Side-chain replacements in a minibinder for a fungal HPt domain

Our target is an HPt domain-containing protein from the leotiomyceta fungi. The site is mostly helical, with a greasy patch bordered by polar and charged side chains.

The target sequence is: MSIPGAEDQIDPATFEQILEMDEDEVEREFSKSIVYDFFGQADQTFKKMDKELEKKEGKYLKELSELGHFLKGSSATLGLTKVKDSCEKIQHYGQLKDDAGTKDITEDKAQENLAKIIKQAKTEFTDVKEILKEFYQDKGDDEEEEEEEAPAAAAAAKA

We start from this 70-residue minibinder: QFEFSPIFEAIAERFIEWIKRRLKGGEAREYIERFLEMMEEIKQIDDDDQRVKDLNKAIKEIREAVKAAQ

Predicted starting complex, target first:
């Protein structure tokens, strides 16, 4: 309702309840603060996931499961259904379980599945982040979020 | 061993503040106690999806009751 066309990415019942806690429907300080806190948490969590899956040291699968569980809880609370579902799979694969969390899978299969699902979750996160940024009318200084290492170097090279 | 999301906790805390701003002390206390009892039950749920559903239901139920009392 509040965000037409996004009902398959953002559960309206959950998200509108958060919006109703705002004292001012123009500023929306509470809901915006919560949503933007989530953006920062998700960015950091995905970076941690990448590092764990690349290094594969120690109990990295347990760490990936805990990171997935953390982001699942946060995304579920905001009604971000696709991100939540993908994080649930991250949690299950880190436990050496299949999609549903019921049957065992091998470590090799878990690594393969984690690489794919983390990429999918990042895409789903980026998509819903853009929807929410547009909803809060906070235009796009995050267009280059996937190129965070390159911008300064590219600018220096051209100078 | 689940850790509650910072987002989940922030929403619950803000809802308590929402109640306090709308009702006088004795009435606010009654609704806050009801919500906290619901939260204790919600914290016992293992399934994150079910916990979120129950939080949303608890907030909606109490919010509607508070609005009716105003």
């Amino acid at each position: 309702m509040s965000i037409p066309g996004a009902e398959d990415q953002i559960d309206p019942a959950t998200f509108e309840q958060i919006l109703e806690m705002d004292e001012d429907e123009v500023e929306r300080e509470f809901s915006k603060s919560i949503v933007y806190d989530f953006f920062g948490q998700a960015d950091q969590t995905f970076k941690k996931m990448d590092k764990e899956l690349e290094k594969k040291e120690g109990k990295y699968l347990k760490e990936l499961s805990e990171l997935g569980h953390f982001l699942k809880g946060s995304s579920a609370t905001l009604g971000l259904t696709k991100v939540k579902d993908s994080c649930e799979k991250i949690q299950h694969y880190g436990q050496l379980k299949d999609d549903a969390g019921t049957k065992d899978i091998t470590e090799d299969k878990a690594q393969e599945n984690l690489a794919k699902i983390i990429k999918q979750a990042k895409t789903e996160f980026t998509d819903v982040k853009e929807i929410l940024k547009e909803f809060y009318q906070d235009k796009g200084d995050d267009e280059e979020e996937e190129e965070e290492e390159a911008p300064a170097a590219a600018a220096a090279a051209k100078a | 061993q689940f850790e509650f999301s910072p987002i989940f906790e922030a929403i619950a805390e803000r809802f308590i503040e929402w109640i306090k701003r709308r009702l006088k002390g004795g009435e606010a206390r009654e609704y806050i106690e009801r919500f906290l009892e619901m939260m204790e039950e919600i914290k016992q749920i293992d399934d994150d999806d079910q916990r979120v559903k129950d939080l949303n239901k608890a907030i909606k139920e109490i919010r509607e009751a508070v609005k009716a009392a105003q």

Everything said here about binding comes from predicted structures and computed outcomes, with nothing measured.

The target's greasy patch includes I18, M21, F30, I34, F38 and L78, and its border includes Q17, E20, E23, D37 and T77. The binder meets it mainly with helices 1 and 3. Each mutant is built on the best design so far, which we call the incumbent, and compared with it. Replacements always refer to the binder.

Mutant 1. D48E/K60R scores level with the incumbent. Both replacements are in helix 3 and keep their charge. The longer E48 still hydrogen-bonds to the target's H69 and lies against K72, though the salt bridge to K72 goes. Position 60 only grazes the target's Q17 either way. We keep the starting design.

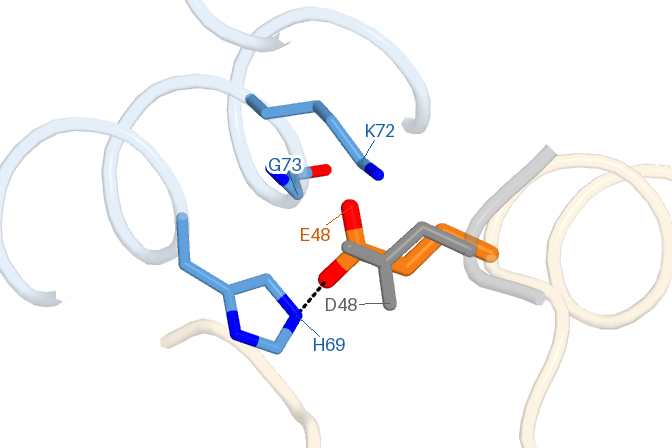
D48E beside the target's H69, K72 and G73, with the old side chain in gray, the new one in orange and target residues in blue. Each close-up shows one of several predicted models, with close polar atoms joined by dashes; the description keeps to bonds found in a majority of the models.

Mutant 2. R22K ranks about the same and is set aside. The arginine in helix 1 forms a salt bridge with E23, in a target loop, whereas the shorter lysine finds no lasting partner. That bridge seems to contribute little.

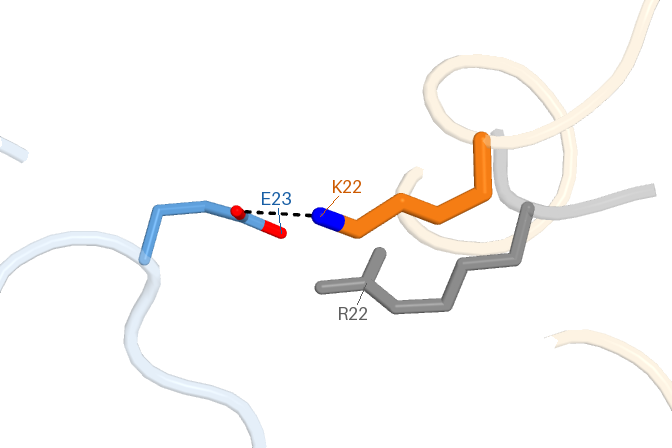
R22K near the target's E23.

Mutant 3. F15M/D48P/K67E is computed to be neutral. In helix 1, M15 gives up the phenylalanine's contact with the target's M21. P48 rests against the target's K72 and G73 but cannot make aspartate's hydrogen bond or salt bridge, and position 67 stays clear of the target. The lost contacts look dispensable together, and the incumbent stands.

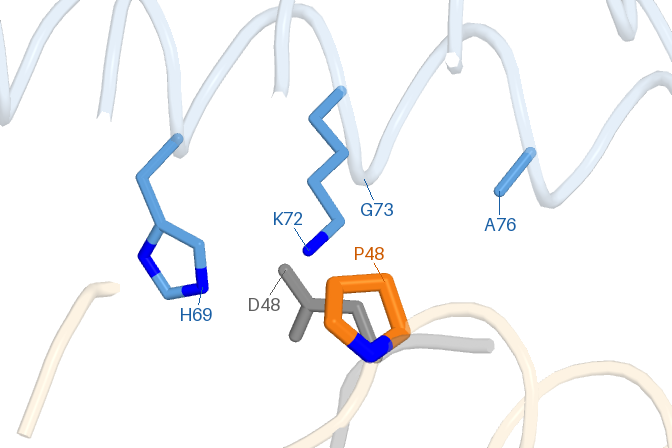
D48P with the target's H69, K72, G73 and A76.

Mutant 4. F8L/D48Q/R63V also leaves the ranking essentially unchanged. Position 8, in helix 1, still just brushes the target's T77. Q48 trades the salt bridge for hydrogen bonds to the backbone of the target's H69 and G73, and V63, in helix 3, loses the bridge to E20. Elsewhere, binder I7 reaches the target's D37 while binder N56 drops its hydrogen bond to Q17. Gains and losses may cancel, and nothing is kept.

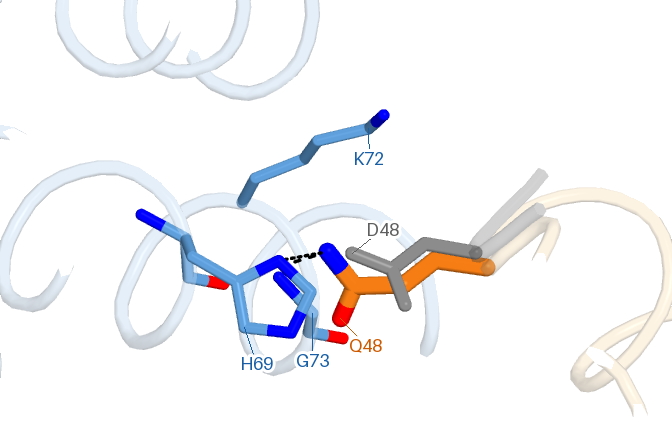
D48Q with the target's H69, K72 and G73.

Mutant 5. R14V/D48E/R63I scores below the incumbent and is dropped. The model cannot place this binder reliably, so we have no new contacts to read. Before, R14 in helix 1 lay against the target's F30. Since E48 and a branched residue at 63 have each appeared in neutral mutants, suspicion falls on the short valine at 14, though this mutant does not isolate it.

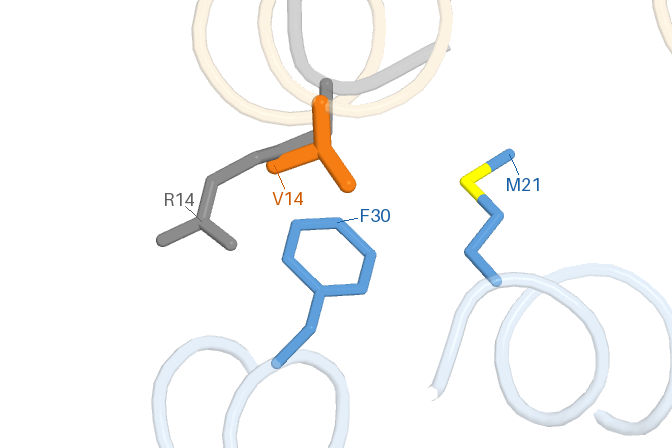
R14V, laid onto the earlier design's pose, near the target's M21 and F30.

Mutant 6. S5G makes no real difference in silico. The serine, in the loop before helix 1, leans on the target's S74, while glycine, with no side chain, only skims F70. Binder R14 picks up a hydrogen bond to the target's S33, which may compensate. Serine stays.

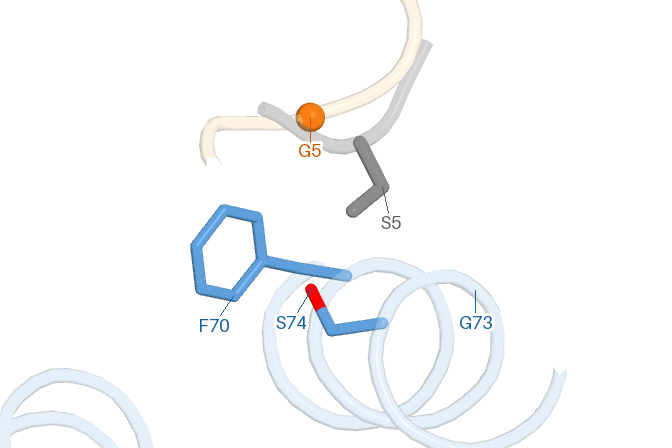
S5G near the target's F70, G73 and S74.

Mutant 7. R14F underperforms in silico. Yet the ring touches more of the target than the arginine does, adding S33 and I34 to F30, so the contacts alone do not explain the result. Perhaps this spot, close to the target's acidic D37, prefers a flexible, positive side chain to a rigid, greasy one. We keep arginine.

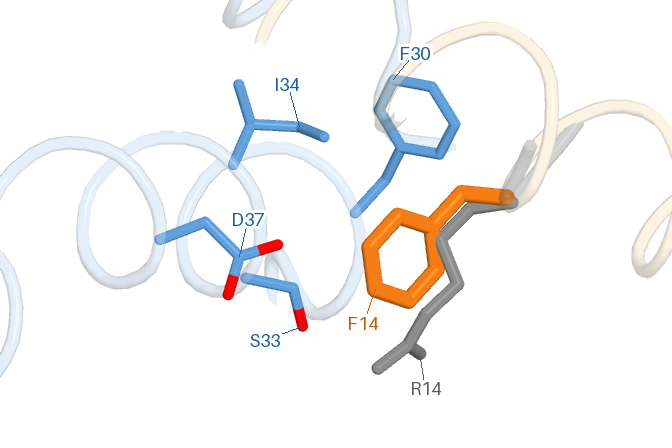
R14F with the target's F30, S33, I34 and D37, the old binder laid onto the new pose.

Mutant 8. F8D ranks alongside the incumbent. Where phenylalanine hardly reaches the target's T77, aspartate sits against it and forms a hydrogen bond. With such different side chains doing equally well, position 8 looks peripheral, and the replacement is not adopted.

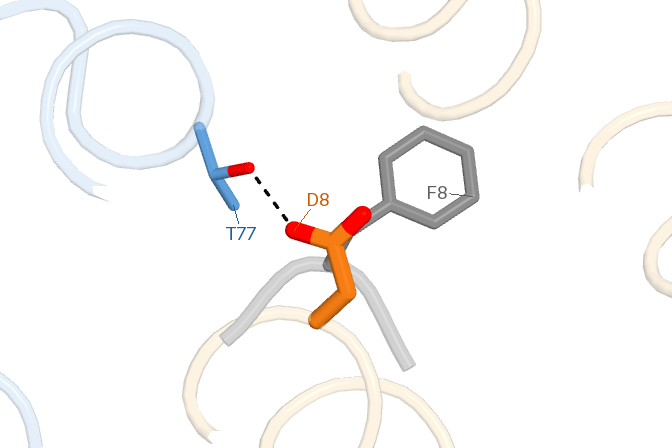
F8D beside the target's T77.

Mutant 9. I11S is less likely to bind, by the model, which no longer settles on a dependable arrangement. The isoleucine in helix 1 nestles against the target's I18 and M21. A small, polar serine presumably leaves that greasy surface uncovered, and because this is a lone replacement, we can assign the cost to position 11. Isoleucine stays.

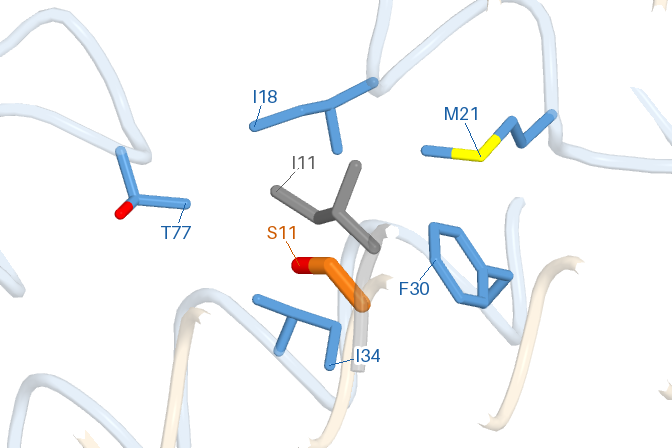
I11S with the target's I18, M21, F30, I34 and T77.

Mutant 10. F8K/F15L/R63Y is computed to be unfavorable, again with no trustworthy placement. The original residues graze the target's T77, contact M21 and form a salt bridge with E20, respectively. Each position has accepted another replacement, so the trouble may lie in these particular side chains or their combination. We cannot tell which, and all are discarded.

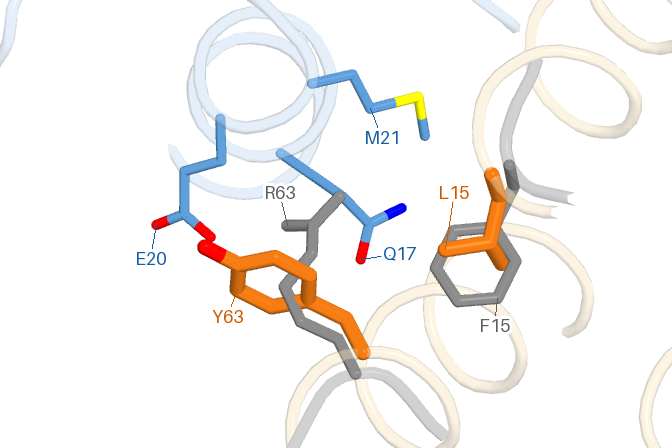
R63Y and F15L, laid onto the earlier design's pose, near the target's Q17, E20 and M21.

Mutant 11. F8Q/R14K scores on a par with the incumbent. Q8 hydrogen-bonds to the target's T77, and K14 lies against F30 as arginine does, which fits a preference for a long, positive side chain. Helix 3 shifts its contacts: D48 settles against the target's H69, while V52 leaves T77 and N56 leaves Q17. The starting design remains in place.

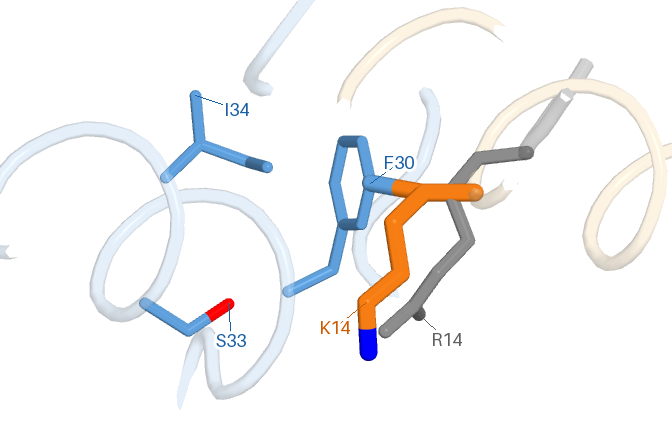
R14K with the target's F30, S33 and I34.

Mutant 12. V52I ranks better and becomes the incumbent. The valine in helix 3 touches the target's A76 and T77; isoleucine, one carbon larger, meets I18, M21 and T77 as the whole binder shifts. Binder S5 gains a hydrogen bond to the target's T77, I11 reaches F30, and K53 meets Q17. Meanwhile, binder D48 and D49 lose their salt bridges to the target's K72 and K84. A better seat on the greasy patch apparently outweighs those exposed charge pairs.

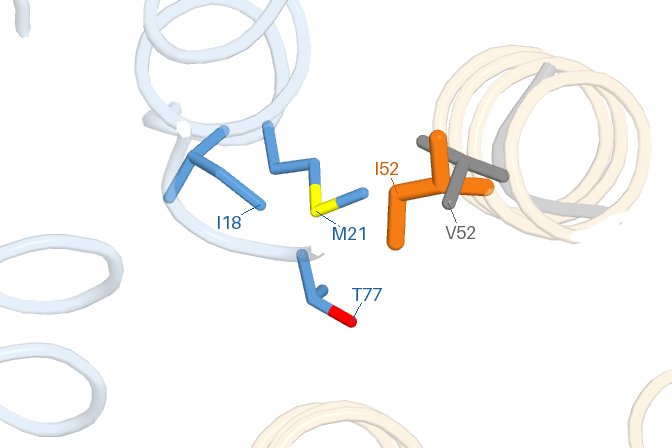
V52I with the target's I18, M21 and T77, the old binder laid onto the new pose.

Mutant 13. D48E outperforms the new incumbent in silico, and we carry it forward. In the shifted pose, aspartate has no lasting partner, and the longer glutamate just reaches the target's T77. Binder I52 also loses touch with the target's I18 and M21, so the contacts offer little explanation. Recall that D48E was part of a neutral mutant earlier; its value may depend on the pose.

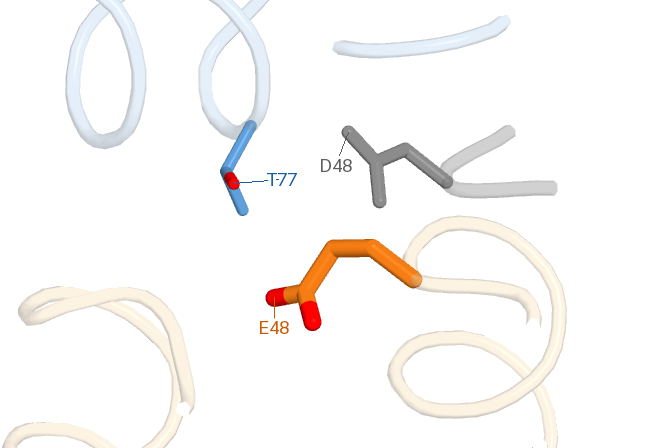
D48E near the target's T77.

Mutant 14. R14W scores far below the incumbent, and the model finds no convincing way to dock it. By now, R14 stretches along the target's F30, S33 and I34 and ends in a salt bridge with D37. Tryptophan cannot supply that charge, and its broad, stiff ring probably fits this stretch poorly. Arginine is retained.

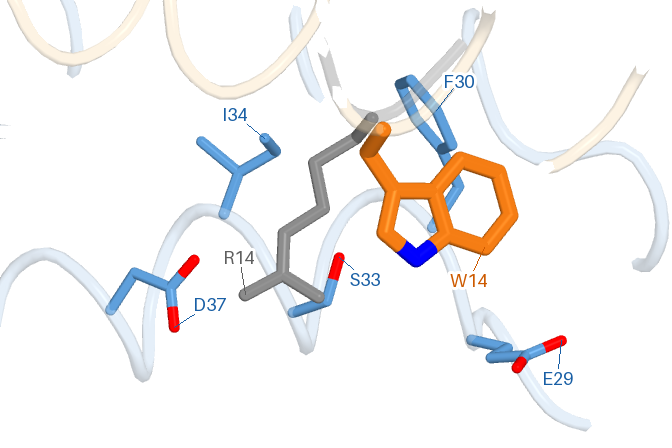
R14W, laid onto the earlier design's pose, with the target's E29, F30, S33, I34 and D37.

Mutant 15. R22E is computed to be about neutral. It turns a salt bridge with the target's E23 into two neighboring negative charges, which we might expect to hurt. Water probably screens charges at this edge of the interface. The incumbent is unchanged.

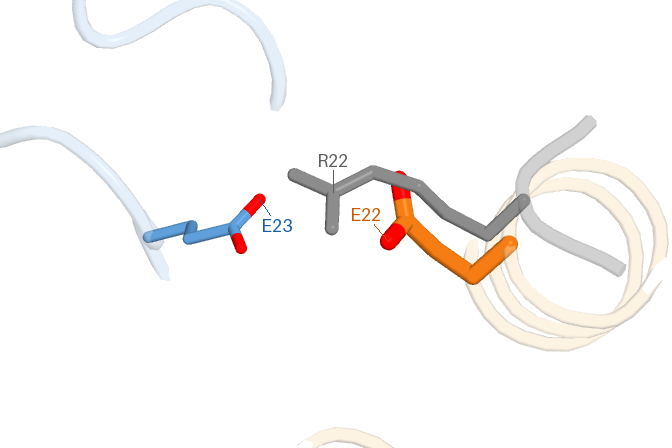
R22E beside the target's E23.

Mutant 16. P6A/R22K is more likely to bind, by the model, and takes over as incumbent. A6, at the start of helix 1, touches the target's F70 as proline does, and K22 preserves the salt bridge with E23. The visible gain is a hydrogen bond from binder E48 to the target's T77. Position 22 has been indifferent so far, which hints that alanine lets the helix settle differently, but P6A is never tested alone.

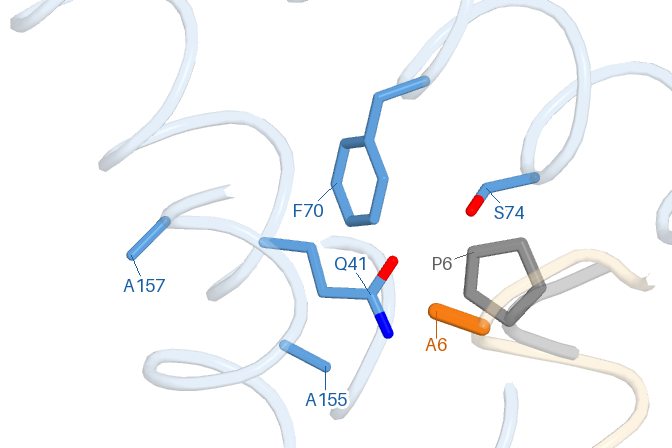
P6A with the target's Q41, F70 and S74.

Mutant 17. W18R/N56Y/I59L scores above the incumbent, and all three replacements go forward. In helix 1, R18 turns tryptophan's hydrogen bond with the target's E23 into a salt bridge and also bonds to the backbone of M21. In helix 3, Y56 gives up asparagine's hydrogen bonds to the target's Q17 and E20 and its contact with M21. Instead, its ring lies against Q17 and I18 while its hydroxyl reaches the backbone of T77. L59 keeps the target's M21 but releases F30.

The pose shifts again. Binder I7 gains the target's D37, I11 exchanges M21 for I18, and F15 meets M21, while binder E3 and E48 lose hydrogen bonds to H69 and T77. Both the new charge pair and the spanning tyrosine are plausible contributors, and we cannot divide the credit.

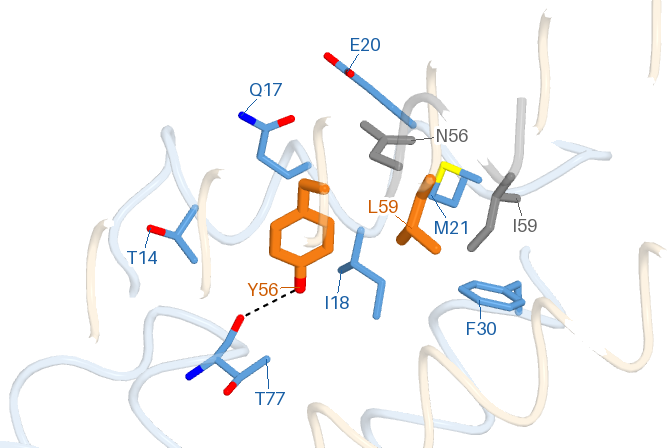
N56Y and I59L with the target's Q17, I18, E20, M21, F30 and T77.

Mutant 18. F8T/R14Y/R18H ranks worse and is not kept. T8 adds a hydrogen bond to the target's T77. Y14 still covers F30, S33 and I34, but offers D37 only a hydrogen bond and loses the one to S33. H18 likewise reduces the salt bridge with the target's E23 to a hydrogen bond and lets go of the M21 backbone. Losing both positive charges is a likely cause, consistent with the other aromatics at 14, though no replacement is isolated.

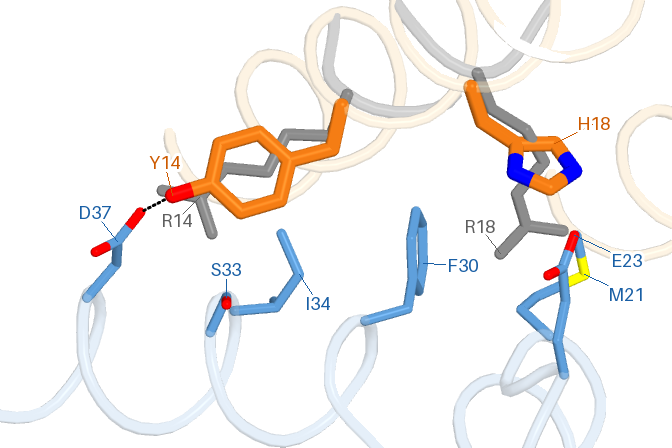
R14Y and R18H with the target's M21, E23, F30, S33, I34 and D37.

Mutant 19. A10V ties, more or less, with the incumbent. In helix 1, valine presses on the target's I34 and D37, which alanine only brushes. However, binder I11 loses the target's F30, and R14 no longer rests against S33. The added bulk seems to redistribute contact without a net gain, so alanine stays.

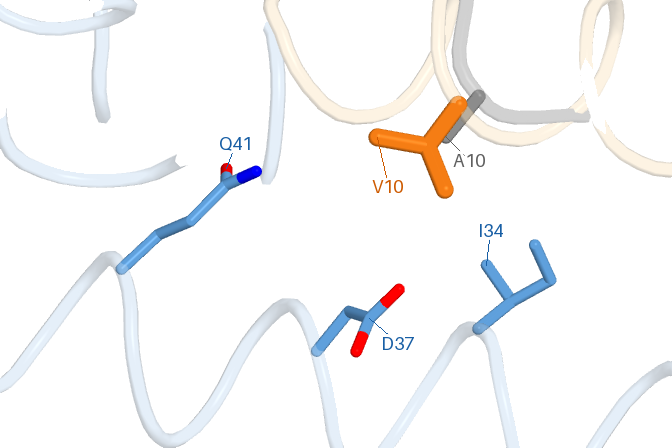
A10V with the target's I34, D37 and Q41.

The best design overall is therefore mutant 17, carrying P6A/W18R/R22K/D48E/V52I/N56Y/I59L. It ranks far better than the starting design, and its interface is predicted with confidence.

Its sequence is: QFEFSAIFEAIAERFIERIKRKLKGGEAREYIERFLEMMEEIKQIDDEDQRIKDLYKALKEIREAVKAAQ

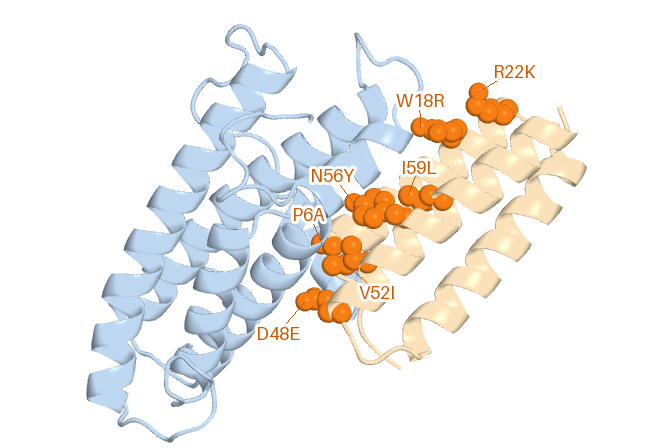
The whole final complex, with the target in pale blue, the binder in pale orange and the side chains that differ from the start as orange spheres.

So what does this target want? The predictions favor a greasy center. Binder I7 sits among the target's I34, F38, T77 and L78, and I11 meets I18, F30 and I34, while F15 and L59 cover M21. Position 7 is never varied, so its importance is inferred from contacts, but serine at 11 is computed to be costly. On helix 3, isoleucine is preferred to valine at 52, beside the target's A76 and T77. Tyrosine at 56, spanning from Q17 and I18 to T77, belongs to a favorable combination, as does alanine at 6.

Around that center, the predictions favor long, positive side chains facing the target's acids: binder R14 with D37, R18 with E23 and, though less well tested, K60 with E20. Position 14 has the strongest support, since lysine is tolerated in the earlier pose and every mutant with an aromatic or valine there ranks worse. Binder positions 8 and 22 are fairly permissive, and glutamate at 48 helps only after the pose shifts.

The things to avoid, by these predictions, are a small polar residue at 11, a ring at 14, and giving up the positive charges at 14 and 18 together. An extra hydrogen bond or a little more bulk at the margin does not by itself improve predicted binding.